Side-chain replacements in a minibinder against UPF0102 protein A4E57_00250

The target was the bacterial UPF0102 protein A4E57_00250, or possibly one domain of it. Its site combined a helix bearing both basic and hydrophobic side chains with neighboring strand and loop residues. The binder was a 73-residue minibinder that faced this site mainly with two helices. All structures and outcomes here came from computed predictions of the interface, and no affinity was measured.

Target sequence: MSSREEGLRGEEMAIEALKGKGYRIVERNHRNRLGEIDVVAEEGGCLVFVEVKKRNSGRFGEAICAVDERKQRQLARAALFYMKVHDCFGRSVRFDVIGIDNERVKIVKNAFLVEEHG

Starting binder sequence: MKPVIHVKVTPKNFNPENKEEQLEQGVQIGALAALGFLALLDEGVDPEEAKEELQELVDKDGGFSVEFELEYE

In silico complex, binder last:
Amino acid sequence: MSSREEGLRGEEMAIEALKGKGYRIVERNHRNRLGEIDVVAEEGGCLVFVEVKKRNSGRFGEAICAVDERKQRQLARAALFYMKVHDCFGRSVRFDVIGIDNERVKIVKNAFLVEEHG
Amino acid sequence: MKPVIHVKVTPKNFNPENKEEQLEQGVQIGALAALGFLALLDEGVDPEEAKEELQELVDKDGGFSVEFELEYE
Repeated sequence: MSSREEGLRGEEMAIEALKGKGYRIVERNHRNRLGEIDVVAEEGGCLVFVEVKKRNSGRFGEAICAVDERKQRQLARAALFYMKVHDCFGRSVRFDVIGIDNERVKIVKNAFLVEEHG
Repeated sequence: MKPVIHVKVTPKNFNPENKEEQLEQGVQIGALAALGFLALLDEGVDPEEAKEELQELVDKDGGFSVEFELEYE
């Protein structure tokens, strides 16, 4: 199986899991000049920016859904640009993470908190 | 000396019937702005320049006034 085909399956699993949990998919693989967002969705009146994490290590870990601080910062910047372009700063927003390990899918809502300035 | 960004977010049209929701939205905007600042510093952007870039991003009419204060520790 090619890397492209495996990446597409991972994304499809994430999208199906989100739909199964009541999310409405707004956009997939959003790219703007300030960064990338794997999925933009809506859930419970909230605009949700979703990071998809796939692990092929074969290990189960509590960190499967963890997003490091640098990635959190990059996602926030990309989301700010998205919100400027779509004129949606007045909306409630949230960052979710989907962890995929083999055929298991885990959705962590509101996956990271306010971080300190540095 | 490390730069620290303080973000103050104020609703432009405060509505006491939606006070809790507006407060939550303001906290989220502030958190996003603070993380965005750190992302710019990660790329080597000068702190004053990073503040100005963020100001441009959030100066849209989005229902909130966002003020930045840059401090060094």

Each variant was made from the best design so far and compared with it, and every replacement was in the binder.

The first variant was Leu32→Asp, in the binder's first helix, where leucine lay against target Ala76, Leu80 and Phe95. The replacement was predicted to impair binding and was dropped. The variant could not be placed reliably on the target, probably because burying a carboxylate among nonpolar side chains strips it of water and offers no partner in return.

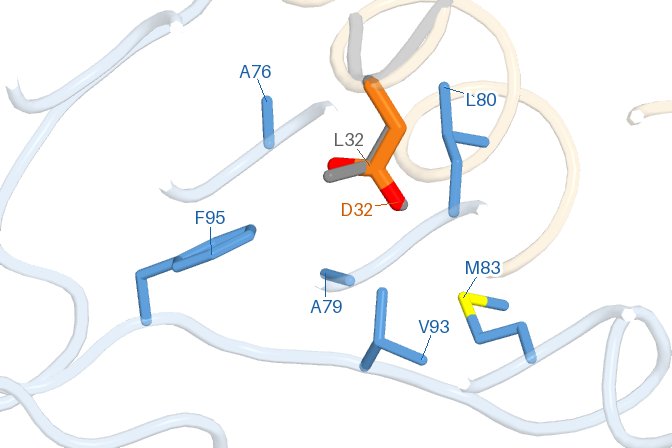
Leu32→Asp overlaid on the earlier pose near target Ala76, Leu80 and Phe95, with the old side chain gray, the new one orange and target residues blue. Only one of the repeated predictions is pictured each time, with dashes for its possible hydrogen bonds; some don't hold up in repeat predictions, and the text doesn't count them.

Ile29→Met + Leu38→Phe + Glu43→Gln altered the same helix. Ile29 had grazed target Phe89, Leu38 had rested on Arg73 and His117, and Glu43 had formed a salt bridge with Arg77. This variant was predicted to bind more weakly, and its pose was uncertain. Losing the charge at position 43 was a plausible cause, though the replacements could not be separated.

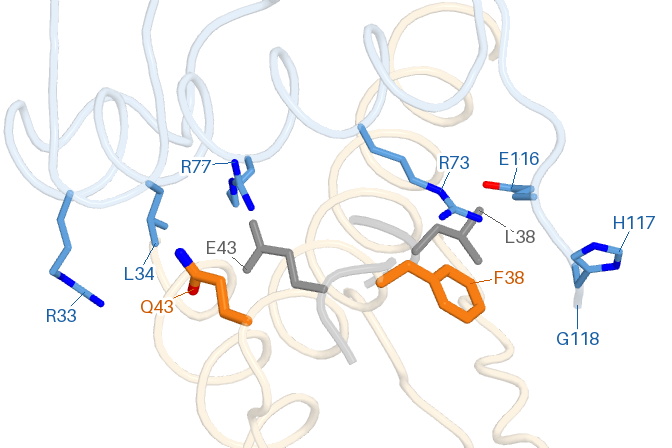
Leu38→Phe and Glu43→Gln, with target Arg73, Arg77 and His117.

Glu43→Asp shortened the acid that paired with target Arg77. It was predicted to improve binding and was carried forward. Aspartate kept the salt bridge, so the contacts alone did not explain the gain. A shorter side chain may have had less freedom to lose on pairing.

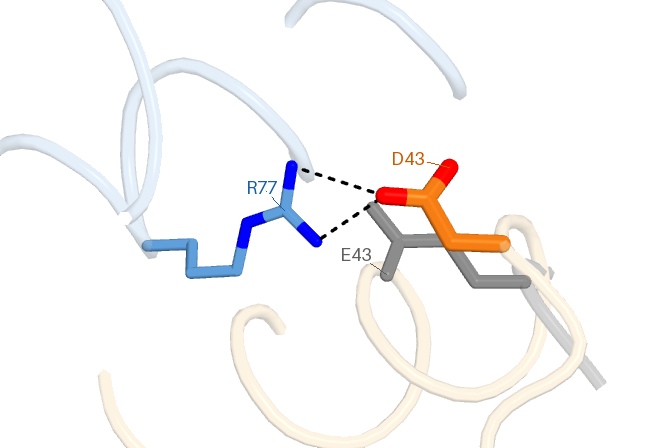
Glu43→Asp beside target Arg77.

Gly36→Tyr + Leu57→Tyr put a ring on each binder helix. Gly36 had only skimmed target Ala76, Arg77 and Leu80, while Leu57, in the second helix, had nestled against Leu34, Leu80, Phe81 and Lys84. The pair was computed to be strongly unfavorable. No dependable pose emerged, and either ring may have crowded the target helix.

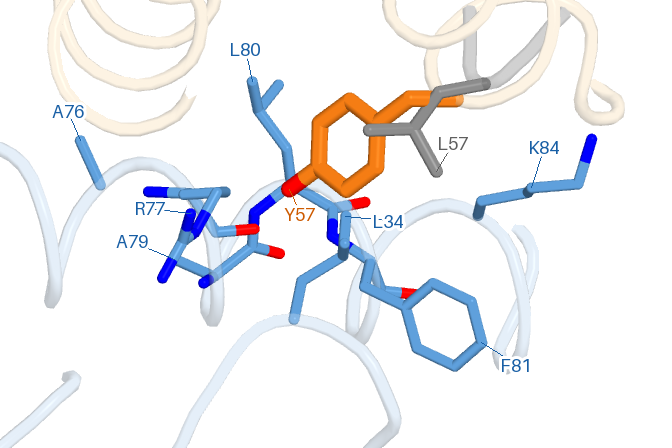
Leu57→Tyr overlaid on the earlier pose, with target Leu34, Leu80, Phe81 and Lys84.

Leu38→Phe was then made alone, at a leucine that leaned on target Arg73. Predicted binding was about the same, and leucine stayed. The ring also lay against Arg73, apparently doing the same job. This suggested that the earlier triple had suffered from its changes at position 29 or 43.

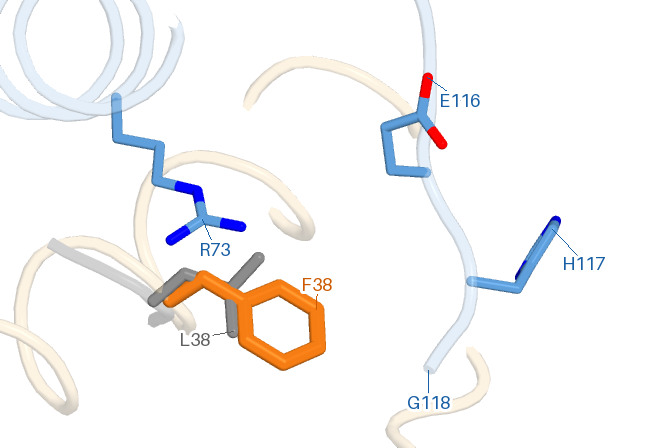
Leu38→Phe near target Arg73 and His117.

In Ile5→Val + Ala31→Arg + Asp42→Gln, the strand residue Ile5 had no steady target contact, whereas in the first helix Ala31 touched target Val114 and Asp42 formed a salt bridge with Arg73. The variant was predicted to bind far worse, with no trustworthy placement. Removing an acid and adding a bulky cation could each have been costly at an arginine-rich site.

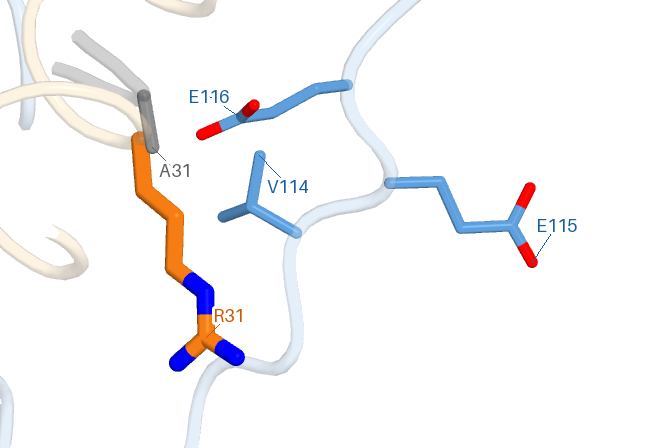
Ala31→Arg with target Val114, Glu115 and Glu116.

Leu57→Lys changed the leucine that sat among target Leu34, Leu80, Phe81 and Lys84. This single replacement was predicted to impair binding severely. The new contacts could not be assigned, but a positive charge was presumably ill suited to a hydrophobic patch bordered by another lysine.

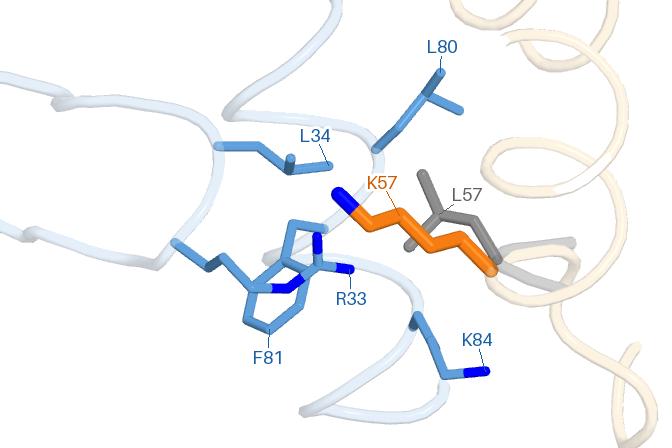
Leu57→Lys overlaid on the earlier pose, among target Leu34, Leu80, Phe81 and Lys84.

Ile29→Glu placed an acid where isoleucine had brushed target Phe89. The change was computed to be unfavorable. Glutamate made only glancing contact with target Phe89 and Gly90, so its charge may have been partly shielded from water with nothing to balance it.

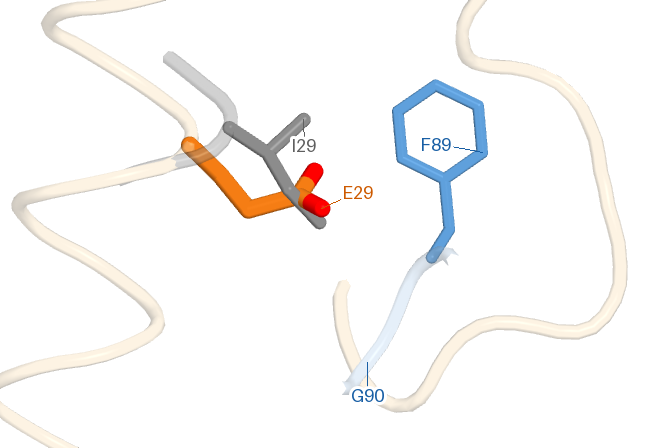
Ile29→Glu near target Phe89 and Gly90.

Glu53→Lys + Lys60→Tyr changed the second helix, where Glu53 formed a salt bridge with target Arg33 and Lys60 lay against Asp87. Predicted binding hardly moved, and neither replacement was kept. Lys53 found no steady partner, Tyr60 touched target Asp87 and Phe89, and binder Leu57 lost contact with target Lys84. Gains and losses may have canceled, or these contacts may have mattered little.

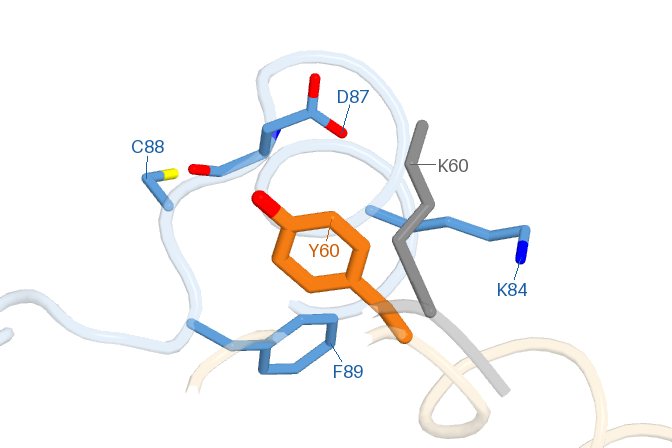
Lys60→Tyr with target Lys84, Asp87 and Phe89.

Next came Gln28→Phe + Asp42→Ser + Asp61→Asn. Gln28, in the first helix, had touched target Val93 and hydrogen-bonded to its backbone, Asp42 had paired with Arg73, and Asp61, in the second helix, had just reached Asp87. The variant was predicted to bind much more weakly, and its position was unresolved. A phenyl ring cannot make that hydrogen bond, nor serine that salt bridge, so either loss could have contributed.

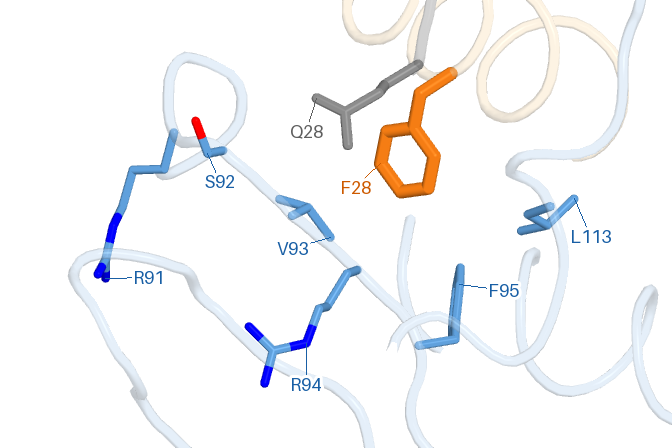
Gln28→Phe beside target Arg91, Ser92 and Val93.

Leu57→Tyr + Gly62→Asn replaced the leucine on target Leu34, Leu80, Phe81 and Lys84, along with a loop glycine that lightly met Phe89 and Gly90. Together they were predicted to impair binding greatly, and no convincing complex was obtained. Both variants containing Tyr57 had now fared badly, hinting that its ring fitted poorly, although neither had isolated it.

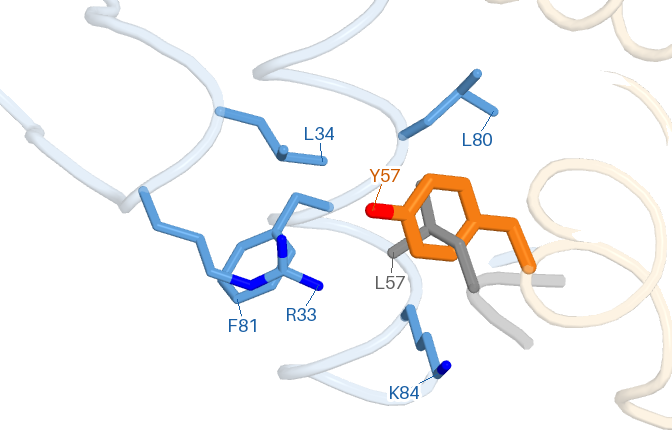
Leu57→Tyr with target Leu34, Leu80, Phe81 and Lys84.

Gln25→Tyr + Gln28→Val + Leu32→Tyr ran along one face of the first helix. The glutamines had hydrogen-bonded to the backbone of target Gly90 and Val93, respectively, and Leu32 had sat against Ala76, Leu80, Met83 and Phe95. The combination was computed to be highly unfavorable and gave no reliable pose. Tyrosine may have overfilled the leucine's space, and the glutamines' hydrogen bonds may also have been missed.

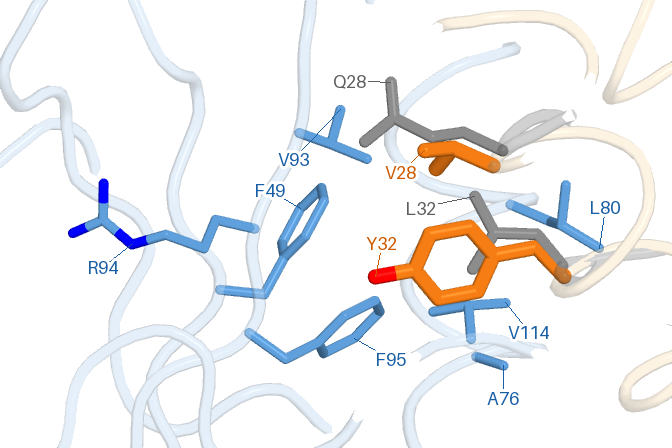
Leu32→Tyr and Gln28→Val overlaid on the earlier pose, with target Ala76, Leu80, Val93 and Phe95.

Ala31→Gln + Ala34→Tyr enlarged two first-helix alanines that touched target Val114 and His117, respectively. This variant was predicted to bind more tightly and became the best design so far. Gln31 hydrogen-bonded to the backbone of target Val114, while binder Tyr34 made no steady contact. The new bond offered a possible explanation, but neither replacement was tried alone.

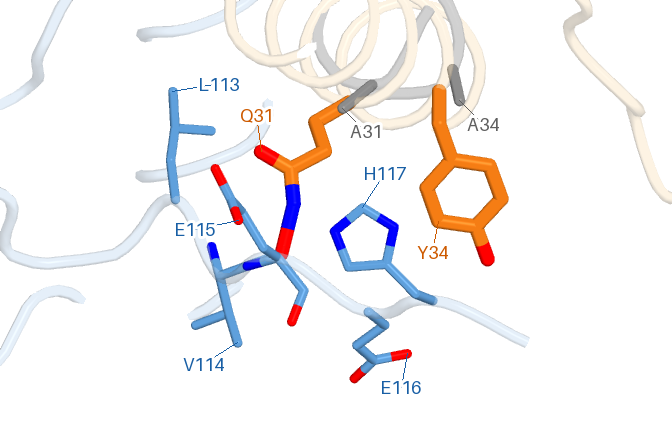
Ala31→Gln and Ala34→Tyr near target Val114 and His117.

Glu56→Gln neutralized a second-helix residue whose backbone hydrogen-bonded to target Lys84. The effect was computed to be about neutral, so glutamate remained. The bond persisted, as was reasonable for one that did not use the binder's side chain.

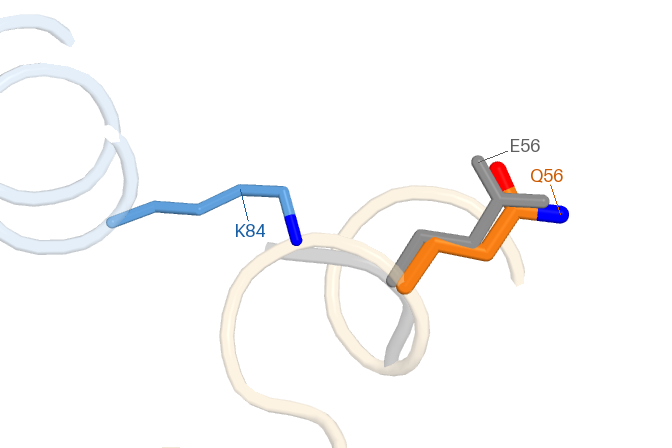
Glu56→Gln beside target Lys84.

Lys60→Arg exchanged one base for another at a position that, in this design, had no steady target contact. The variant was predicted to bind about equally well and was set aside. Arginine found no lasting partner either, which probably explained the indifference.

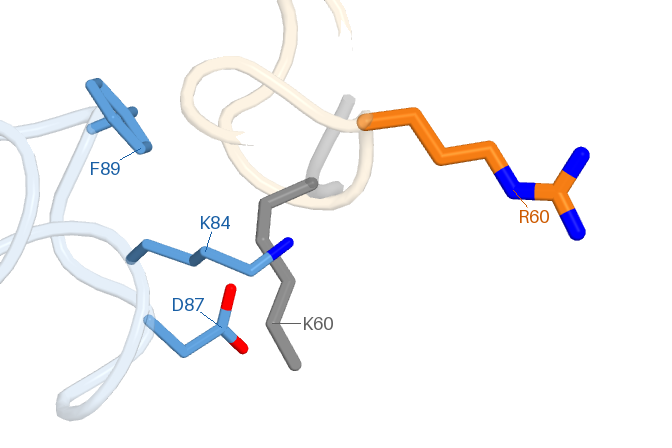
Lys60→Arg with target Lys84, Asp87 and Phe89.

Leu40→Phe changed a first-helix leucine that rested on target Arg77. It was predicted to improve binding greatly and was carried forward. Phenylalanine kept that contact and also reached target Leu34, while the backbone of binder Ala39 gained a hydrogen bond to Arg77. The broad ring likely covered more nonpolar surface and may have steadied the arginine for hydrogen bonding.

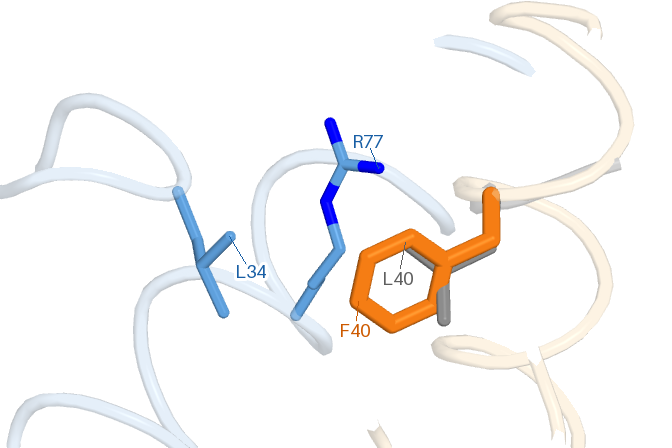
Leu40→Phe with target Leu34 and Arg77.

Asp42→Arg + Asp43→Gln replaced the acids that paired with target Arg73 and Arg77, the first of which also touched Arg70. The variant was predicted to bind far worse and could not be positioned with confidence. Neither new side chain could preserve those salt bridges, and binder Arg42 was probably repelled by the target's arginines.

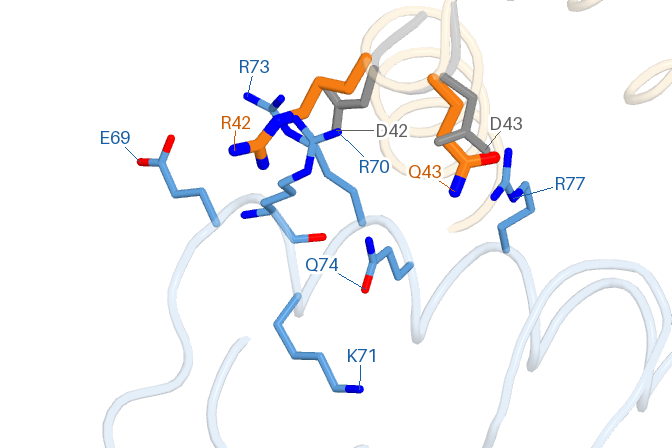
Asp42→Arg and Asp43→Gln overlaid on the earlier pose, with target Arg70, Arg73 and Arg77.

Gly36→Tyr was made alone, where glycine skimmed target Ala76, Arg77 and Leu80. The result was computed to be very unfavorable. Tyrosine pressed against target Leu34, Arg77 and Leu80, and binder Gln25 and Gln28 gained contacts along the target loop from Gly90 to Ser92. However, binder Ala39 lost its hydrogen bond to Arg77, and binder Leu57 and Val58 parted from target Leu34 and Phe89, respectively. The ring probably acted as a wedge between closely set helices, making contacts at the expense of the surrounding fit.

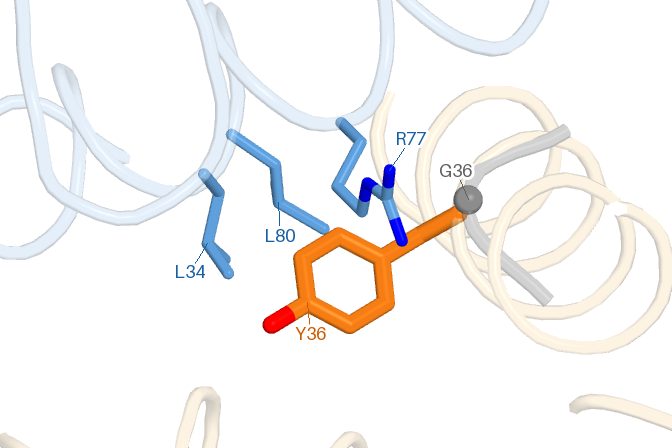
Gly36→Tyr among target Leu34, Arg77 and Leu80.

Gln25→Leu + Leu57→Ile + Asp61→Ser involved both helices. Gln25 had hydrogen-bonded to the backbone of target Gly90, Leu57 had touched Leu34, Leu80 and Phe81, and Asp61 had lacked a steady contact. The variant was predicted to bind better and was kept. Leu25 lay against target Gly90, Ile57 against Leu80, Phe81 and Lys84, and Ser61 against Phe89. Binder Gln28 gained contact with target Ser92 and a hydrogen bond to the backbone of Arg91, while binder Ile29 settled onto Phe89 and Val58 left it. A closer fit along this target loop may have helped, though no single replacement could be credited.

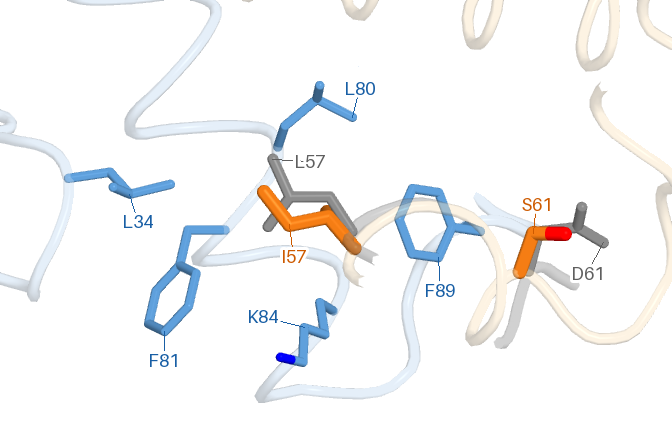
Leu57→Ile and Asp61→Ser with target Leu80, Phe81, Lys84 and Phe89.

That variant was the best overall, carrying Gln25→Leu + Ala31→Gln + Ala34→Tyr + Leu40→Phe + Glu43→Asp + Leu57→Ile + Asp61→Ser. It was predicted to bind far more tightly than the starting design, and its interface was modeled with confidence. In that model, binder Gln31 touched target Val114 without the earlier hydrogen bond, and Tyr34 rested on target His117.

Final binder sequence: MKPVIHVKVTPKNFNPENKEEQLELGVQIGQLAYLGFLAFLDDGVDPEEAKEELQEIVDKSGGFSVEFELEYE

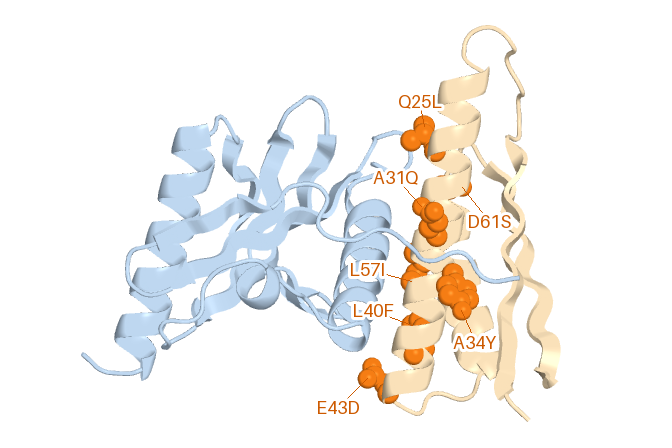
The whole final complex, with the target pale blue, the binder pale orange and side chains that differ from the start as orange spheres.

Against this target, the predictions favored a hydrophobic center, with binder Leu32 on target Ala76, Leu80, Met83 and Phe95, and leucine or isoleucine at position 57 on Leu80 and Phe81. Beside it they favored phenylalanine at 40, spanning target Leu34 and Arg77, which gave the clearest single gain. Aspartates at 42 and 43 complemented target Arg73 and Arg77, and glutamine at 28 bonded to the target backbone, although the evidence for 28 and 42 came only from combined replacements. Gln31 with Tyr34, and Leu25 with Ile57 and Ser61, were favored as groups, while the replacements tried at 53, 56 and 60, and Leu38→Phe alone, made little difference. The predictions argued against an acid at 29 or 32, lysine and possibly tyrosine at 57, a bulky ring in place of Gly36, and giving up the pair of acids that faced the target's arginines.